Mutating an antibody Fv against a bacterial restriction endonuclease domain-containing protein

The target is a bacterial restriction endonuclease domain-containing protein, represented by this sequence: MDVPTATQFAICIRSDDPDLLTPRKIYQILPDTSAARSSYLRVVDNEGEDYLYPSQCFIRVEFAPDIERVLLQVP

The starting antibody Fv, with its heavy and light chains each numbered sequentially, is: VH: EVQLVQSGAEVKKPGESLKISCKGSGYNFNDHDIGWVRQMPGEGLEWLGIINPLFNKTKYSPSFQGQVTISVDKSINTAYLHWSSLKASDTAMYFCARTRKGVKSNGFSKVYFDPWGQGTLVTVSS VL: EIQMTQSPSTLSASVGDRVTITCRASQSISKYLAWYQQKPGKAPKLLIYKASNLQSGVPSRFSASGSGTEFTLTISGLQPDDFATYYCQQAYSTPFAFGQGTKVEIK

The two are predicted to dock like this:
């Protein structure tokens, strides 16, 4: 049984508010079982705060651990 | 354009029931919470409560708990504020307001209101 | 519950003046504070979120700062359109609370 990682990533493919989410930008996804059941993702947005966004606005991506570490260090 | 449009002014007598509405347009209704704010004549703003339409969860100000009911009808993108029995002290302007950002799974924090509805004047007199 | 206190309650100033309104929280709210403008008979309008961020469409003569328990709103170069009542709001946790308001009157 796979244990969810502490950090996941997705690429935004559609945004209703470009101040909060930029298309083609990579975003950090946080674990949230309630969001997953509702077809939403818990996303750290452009303002650095986590909210629920529709999952269809994103494509999930997996990175190798060394790449994830670098992405988490970029401001 | 994101808009909140409220139902029209009401003139009521004490003891009557009332349900005022707030219809959202220009955005996905489930993506934002709706708050209600009261302004008594000549006075400041008082937060009444907030509803998360995605999970249908509410939080009330302790001062108003049990005095009003907040609800939504997601099929028509509408939030409601409901009194079962109005009092003269309920005379005020009532605003609905959308949260600037989206919803959270559990609870309410970091809430800023934008935009606001135009307000509904409720007058309760004998 | 977090209480918000604004000062002054009323402020008289001339066009072109620099005015400052203060807001004090009864406990730390970090930077989770909003400022609103309300004109008579109208709905409030969001000016500032997260203590210092200017909402889109708000003139640059508005600025704000603060964190913890002390916050300020500054209007640099007061205009006739700035005649209004201003409210701070703690955004940290429920129950959300507004300051009592500051009425800005033109002298």
């Amino acid at each position: 049984m796979d244990v969810p990682t502490a950090t996941q990533f997705a690429i935004c493919i559609r945004s209703d508010d470009p101040d909060l989410l930029t298309p083609r930008k990579i975003y950090q996804i946080l674990p949230d079982t309630s969001a997953a059941r509702s077809s939403y993702l818990r996303v750290v947005d452009n303002e650095g705060e986590d909210y629920l966004y529709p999952s269809q606005c994103f494509i999930r991506v997996e990175f190798a651990p060394d790449i994830e570490r670098v992405l988490l260090q970029v401001p | 354009e994101v808009q909140l449009v409220q139902s029209g002014a009401e003139v009521k007598k004490p003891g009557e029931s009332l349900k005022i509405s707030c219809k959202g347009s220009g955005y996905n209704f489930n993506d934002h919470d709706i708050g209600w704010v009261r302004q008594m004549p000549g006075e400041g703003l008082e937060w009444l409560g907030i509803i998360n339409p995605l999970f249908n969860k509410t939080k009330y100000s302790p001062s108003f708990q049990g005095q009003v009911t907040i609800s939504v009808d997601k099929s028509i993108n509408t939030a409601y504020l409901h009194w079962s029995s109005l009092k003269a002290s309920d005379t005020a302007m009532y605003f609905c307001a959308r949260t600037r950002k989206g919803v959270k799974s559990n609870g309410f924090s970091k809430v800023y209101f934008d935009p606001w509805g135009q307000g509904t004047l409720v007058t309760v007199s004998s | 519950e977090i209480q918000m206190t604004q000062s002054p309650s009323t402020l008289s100033a001339s066009v072109g003046d620099r005015v400052t309104i203060t807001c004090r929280a009864s406990q730390s709210i970090s930077k989770y504070l909003a400022w609103y403008q309300q004109k008579p008979g109208k709905a409030p309008k969001l000016l500032i979120y997260k203590a210092s961020n200017l909402q889109s469409g708000v003139p640059s003569r508005f600025s704000a700062s603060g964190s913890g328990t002390e916050f300020t709103l500054t209007i640099s170069g007061l205009q006739p359109d700035d005649f209004a009542t201003y409210y701070c709001q703690q955004a940290y946790s429920t129950p959300f609370a507004f300051g009592q308001g500051t009425k800005v009157e033109i002298k």

All structures and effects on binding described here are computed estimates that have not been tested by experiment.

According to the prediction, the heavy Lys101→Thr variant binds the target better than the starting design. The lysine, in CDR-H3, lies against target Leu20 and Tyr51 and forms salt bridges with target Asp45, Glu47 and Glu49. Threonine gives up those bridges but keeps the packing and hydrogen-bonds to Tyr51. Meanwhile, target Glu49 gains a salt bridge from heavy Lys110 and a hydrogen bond from light Tyr32. Exposed salt bridges often contribute little because water competes for the charges, which may be why the exchange pays. This variant becomes the template, the design on which further mutations are made.

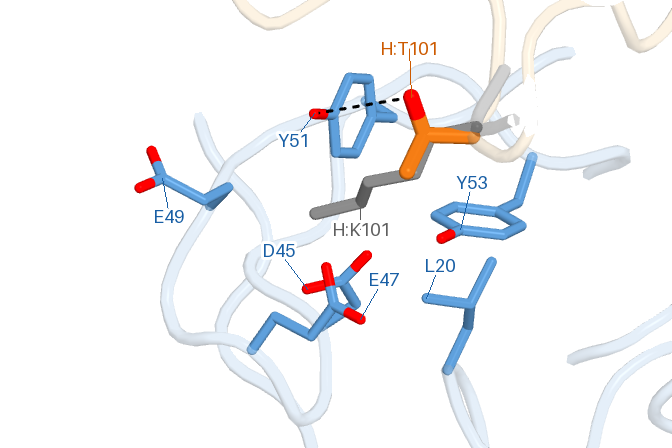
Heavy Lys101→Thr, with the old side chain in gray, the new one in orange, and target residues including Leu20, Glu49 and Tyr51 in blue. Only one of the repeated predictions is pictured each time, with dashes for its possible hydrogen bonds; a bond that most other predictions lack is treated as absent in the text.

Following heavy Asp31→Thr, the binder is expected to bind less tightly than the template. This CDR-H1 aspartate hydrogen-bonds to target Tyr40 and rests on Pro54, although it also lies near the like charge of target Asp16. The variant cannot be placed reliably on the target, so we can only infer that the aspartate's contacts outweigh any repulsion. Heavy Asp31 stays.

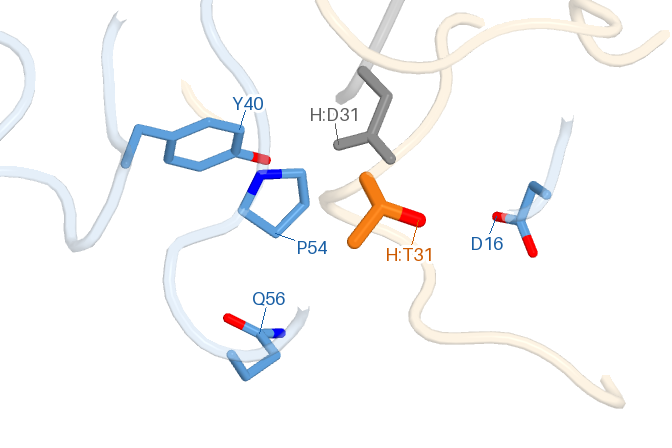
Heavy Asp31→Thr beside target Asp16, Tyr40 and Pro54.

Were the binder to take on heavy Leu54→Ile, the predicted result would be a large loss of binding. The leucine, in CDR-H2, sits against target Tyr40, whereas the isoleucine variant yields no dependable bound structure. The two side chains are isomers, but isoleucine branches closer to the backbone, so the site may demand a particular shape as well as hydrophobicity. The template keeps leucine.

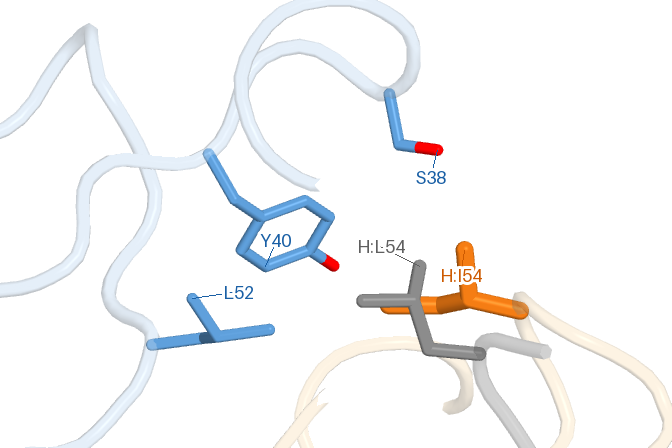
Heavy Leu54→Ile with target Ser38, Tyr40 and Leu52.

With heavy Arg100→Asp and light Tyr32→Gln both present, the binder's modeled hold on the target loosens greatly. In the template, the CDR-H3 arginine forms a salt bridge with target Glu47, and the CDR-L1 tyrosine hydrogen-bonds to target Glu49. How the variant would sit is uncertain. An aspartate facing Glu47 would plausibly be repelled, but the effects of the two mutations cannot be separated, and neither is kept.

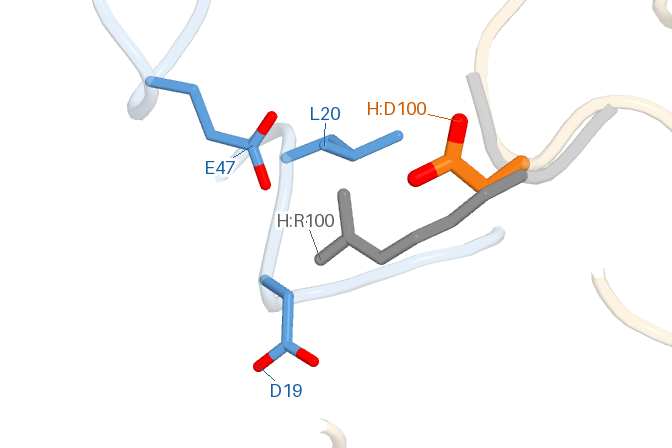
Heavy Arg100→Asp, laid onto the template's pose, near target Asp19, Leu20 and Glu47.

After heavy Asp31→Gly and heavy Ser105→Ile, the binder is predicted to bind far more loosely. Glycine removes the side chain that meets target Tyr40 and Pro54, while isoleucine removes the CDR-H3 hydroxyl that bonds to target Asp32. Either loss could matter, and no trustworthy model of the complex is available to distinguish them. The template is unchanged.

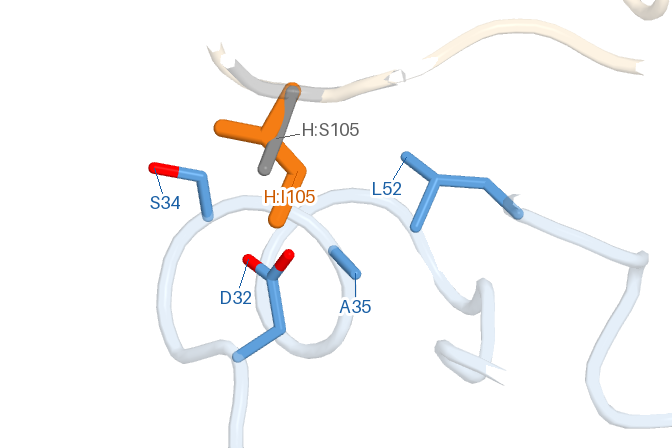
Heavy Ser105→Ile, superimposed on the template's pose, with target Asp32, Ser34 and Leu52.

A computed look at heavy Gly102→His suggests that it helps binding greatly. The CDR-H3 glycine only grazes target Tyr51 and Leu52. Histidine packs against target Tyr51 and Tyr53 and hydrogen-bonds to the backbone of Leu52. There are costs elsewhere: heavy Thr101 loses its packing with target Leu20 and its hydrogen bond to Tyr51, and light Tyr49 loses its hydrogen bond to target Glu47. A ring that fills unused space while pairing with the backbone apparently more than compensates. This variant becomes the template.

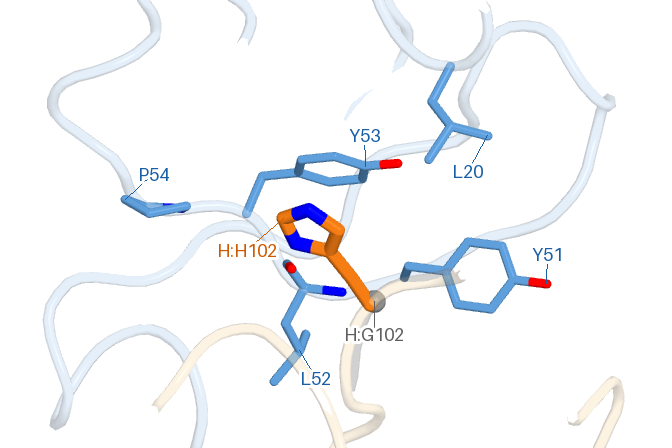
Heavy Gly102→His among target Tyr51, Leu52 and Tyr53.

By the prediction, the heavy His32→Lys variant binds about as well as the template. The CDR-H1 histidine has no lasting contact with the target, and lysine merely brushes target Asp17. An opposite charge seems to add little when it forms no settled pair, and the mutation is not carried forward.

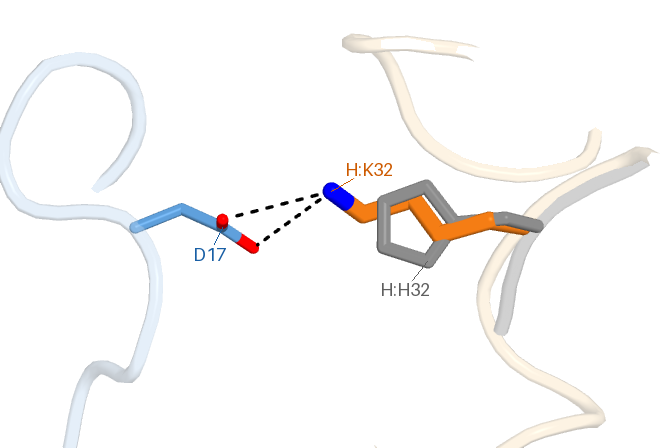
Heavy His32→Lys near target Asp17.

Following heavy Ser105→Tyr, the binder is expected to bind much less tightly. In the current template, the serine hydrogen-bonds to both Asp32 and Ser34 of the target. Tyrosine bonds to Ser34 and lies against it, but the bond to Asp32 disappears, as does the packing of heavy Phe55 against Ser34. The large ring probably carries its hydroxyl too far out and crowds its neighbor. Serine is retained.

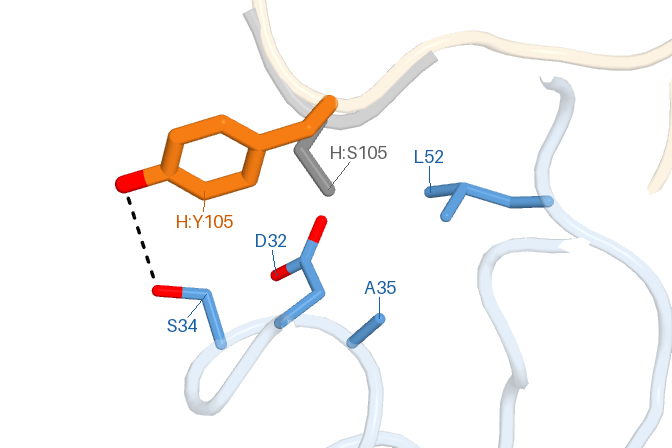
Heavy Ser105→Tyr with target Asp32, Ser34 and Ala35.

Were heavy Val103→Ile introduced, the result would be essentially no change in predicted binding. Either residue at this CDR-H3 position packs against target Leu52 and shares a backbone-to-backbone hydrogen bond with it. That bond needs no particular side chain, and the extra carbon finds no new partner. The template keeps valine.

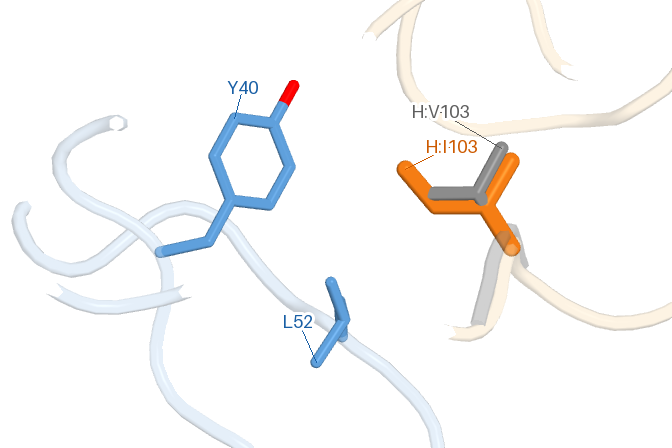
Heavy Val103→Ile beside target Tyr40 and Leu52.

Provided heavy Lys110→Asn and light Tyr32→Val are both present, the binder's modeled hold tightens. The CDR-H3 lysine lies against target Glu49 in a salt bridge, whereas asparagine hydrogen-bonds to target Tyr51. Light Tyr32 by now only skims Glu49, and valine makes no persistent contact. As at heavy position 101, a shorter, neutral side chain bonding to Tyr51 may serve better than a flexible lysine, although neither mutation can be credited alone. Both enter the template.

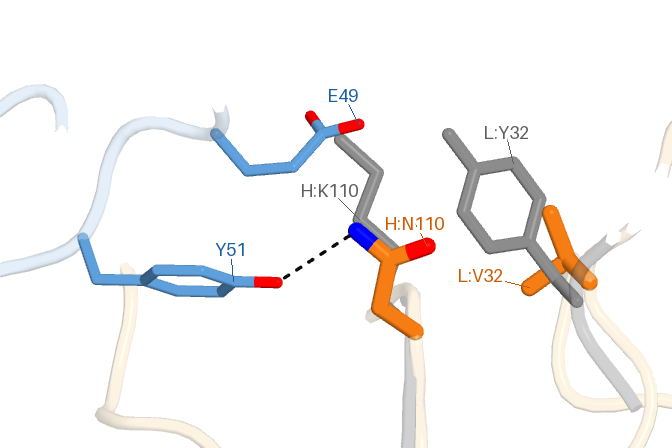
Heavy Lys110→Asn and light Tyr32→Val with target Glu49 and Tyr51.

After heavy His102→Tyr, the binder is predicted to bind more loosely. Tyrosine preserves the packing with target Tyr51 and Tyr53 and also reaches Leu20, while heavy Lys104 gains a hydrogen bond to the backbone of target Asp50. What goes missing is histidine's bond to the backbone of target Leu52. This suggests that a well-placed ring nitrogen is worth more here than extra aromatic surface, and histidine stays.

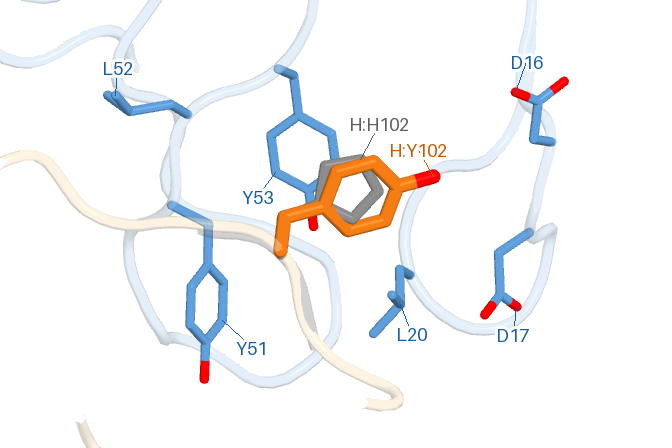
Heavy His102→Tyr among target Leu20, Tyr51, Leu52 and Tyr53.

In the calculation, heavy His102→Leu together with heavy Ser105→Ile seems to hurt binding severely. These nonpolar side chains cannot reproduce the histidine's hydrogen bond to the target Leu52 backbone or the serine's bonds to target Asp32 and Ser34. That is a plausible cause, but the variant has no well-defined bound position and the loss cannot be divided between the mutations. Both are set aside.

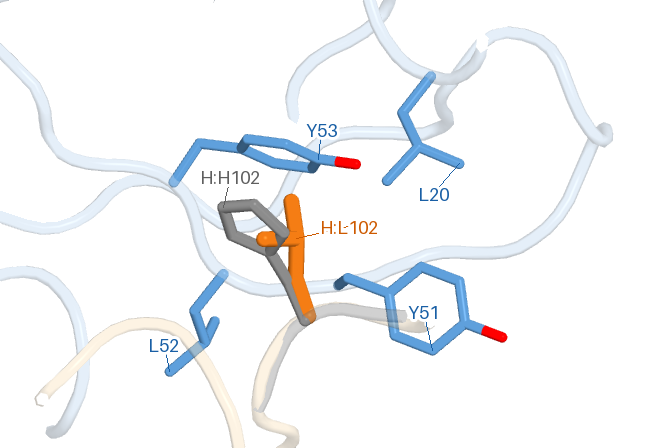
Heavy His102→Leu, laid onto the template's pose, with target Tyr51, Leu52 and Tyr53.

According to the prediction, the heavy Phe55→Gln variant binds worse than the template. The CDR-H2 phenylalanine presses against target Ser34 and Leu52, which glutamine scarcely reaches. Heavy Arg100 gains a salt bridge with target Asp19, and heavy Lys104 a hydrogen bond to the backbone of target Asp50, but these apparently do not replace the ring's packing. Phenylalanine remains.

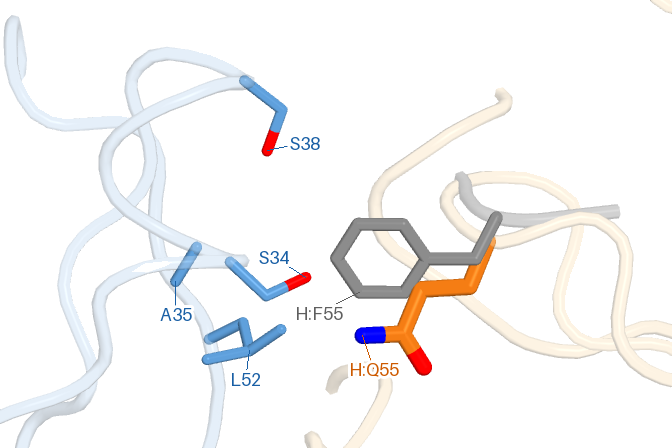
Heavy Phe55→Gln near target Ser34, Ala35 and Leu52.

Following heavy Asn30→Phe, the binder is expected to bind about as tightly as the template. Both residues make only glancing contact with target Tyr40 from this CDR-H1 position. An aromatic ring presumably offers little unless it can settle against a partner, so the template keeps asparagine.

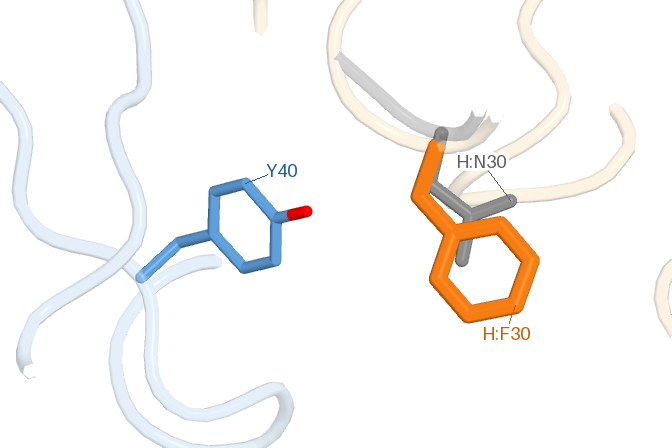
Heavy Asn30→Phe beside target Tyr40.

Were the binder to take on heavy Asp31→Lys, the computed result would be a large loss of binding. Reversing the charge might seem to suit nearby target Asp16, but it removes the aspartate that bonds to target Tyr40 and fits against Pro54. The lysine's own contacts cannot be established. Taken with the threonine variant, this suggests that the short carboxylate's fit matters more than the neighboring charge, and aspartate is kept.

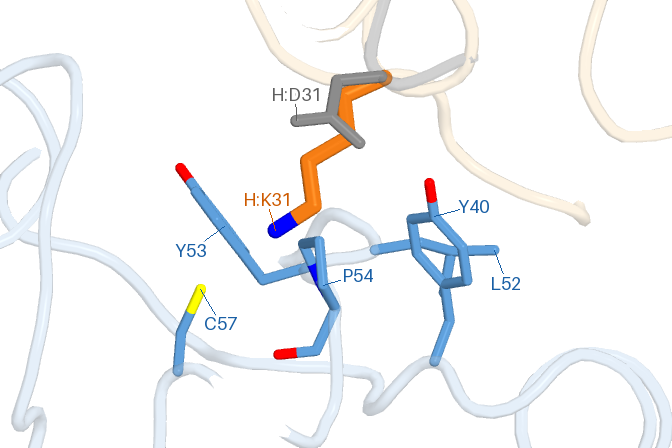
Heavy Asp31→Lys, superimposed on the template's pose, with target Tyr40, Tyr53 and Pro54.

The best design overall carries heavy Lys101→Thr, Gly102→His and Lys110→Asn, together with light Tyr32→Val. It is predicted to bind far better than the starting design, and its interface is modeled with confidence. Its sequence is: VH: EVQLVQSGAEVKKPGESLKISCKGSGYNFNDHDIGWVRQMPGEGLEWLGIINPLFNKTKYSPSFQGQVTISVDKSINTAYLHWSSLKASDTAMYFCARTRTHVKSNGFSNVYFDPWGQGTLVTVSS VL: EIQMTQSPSTLSASVGDRVTITCRASQSISKVLAWYQQKPGKAPKLLIYKASNLQSGVPSRFSASGSGTEFTLTISGLQPDDFATYYCQQAYSTPFAFGQGTKVEIK

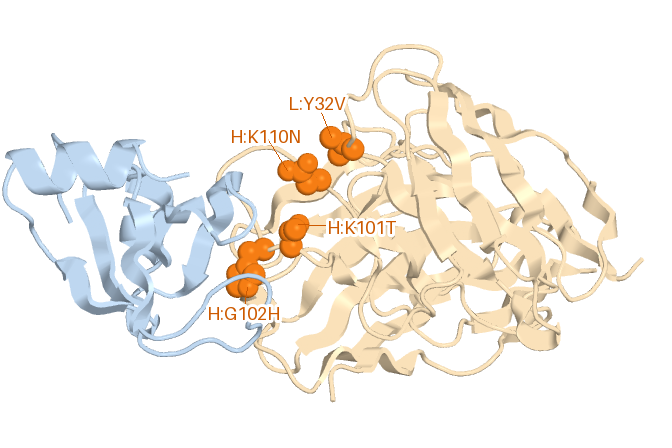
The whole final complex, with the target in pale blue, the binder in pale orange, and the side chains that differ from the start as orange spheres.

The predictions favor an interface carried by the heavy chain, with CDR-H3 fitted against the target strand that bears Tyr51, Leu52 and Tyr53. The clearest single gain comes from histidine at heavy 102, which combines ring packing with a hydrogen bond to the target backbone. Around it, the favored heavy residues are threonine at 101, either valine or isoleucine at 103, and a small hydroxyl side chain at 105 for target Asp32 and Ser34. Asparagine at heavy 110 is also favored, at least alongside light Val32. Heavy Lys104 rests on target Tyr51, and heavy Arg100 pairs with target Glu47. Outside this loop, the models prefer aspartate at heavy 31 and leucine at heavy 54 against target Tyr40, and phenylalanine at heavy 55 against target Ser34 and Leu52.

The same predictions argue against bulk at heavy 105, branching near the backbone at heavy 54, a flexible polar residue at heavy 55, and giving up the hydrogen bonds at heavy 31 or 102. The mutations at peripheral heavy positions 30 and 32 make little difference. Although this target surface is rich in acidic residues, adding lysine brings no predicted benefit where it is tried, and close packing with well-placed hydrogen bonds appears to count for more than matching charge alone.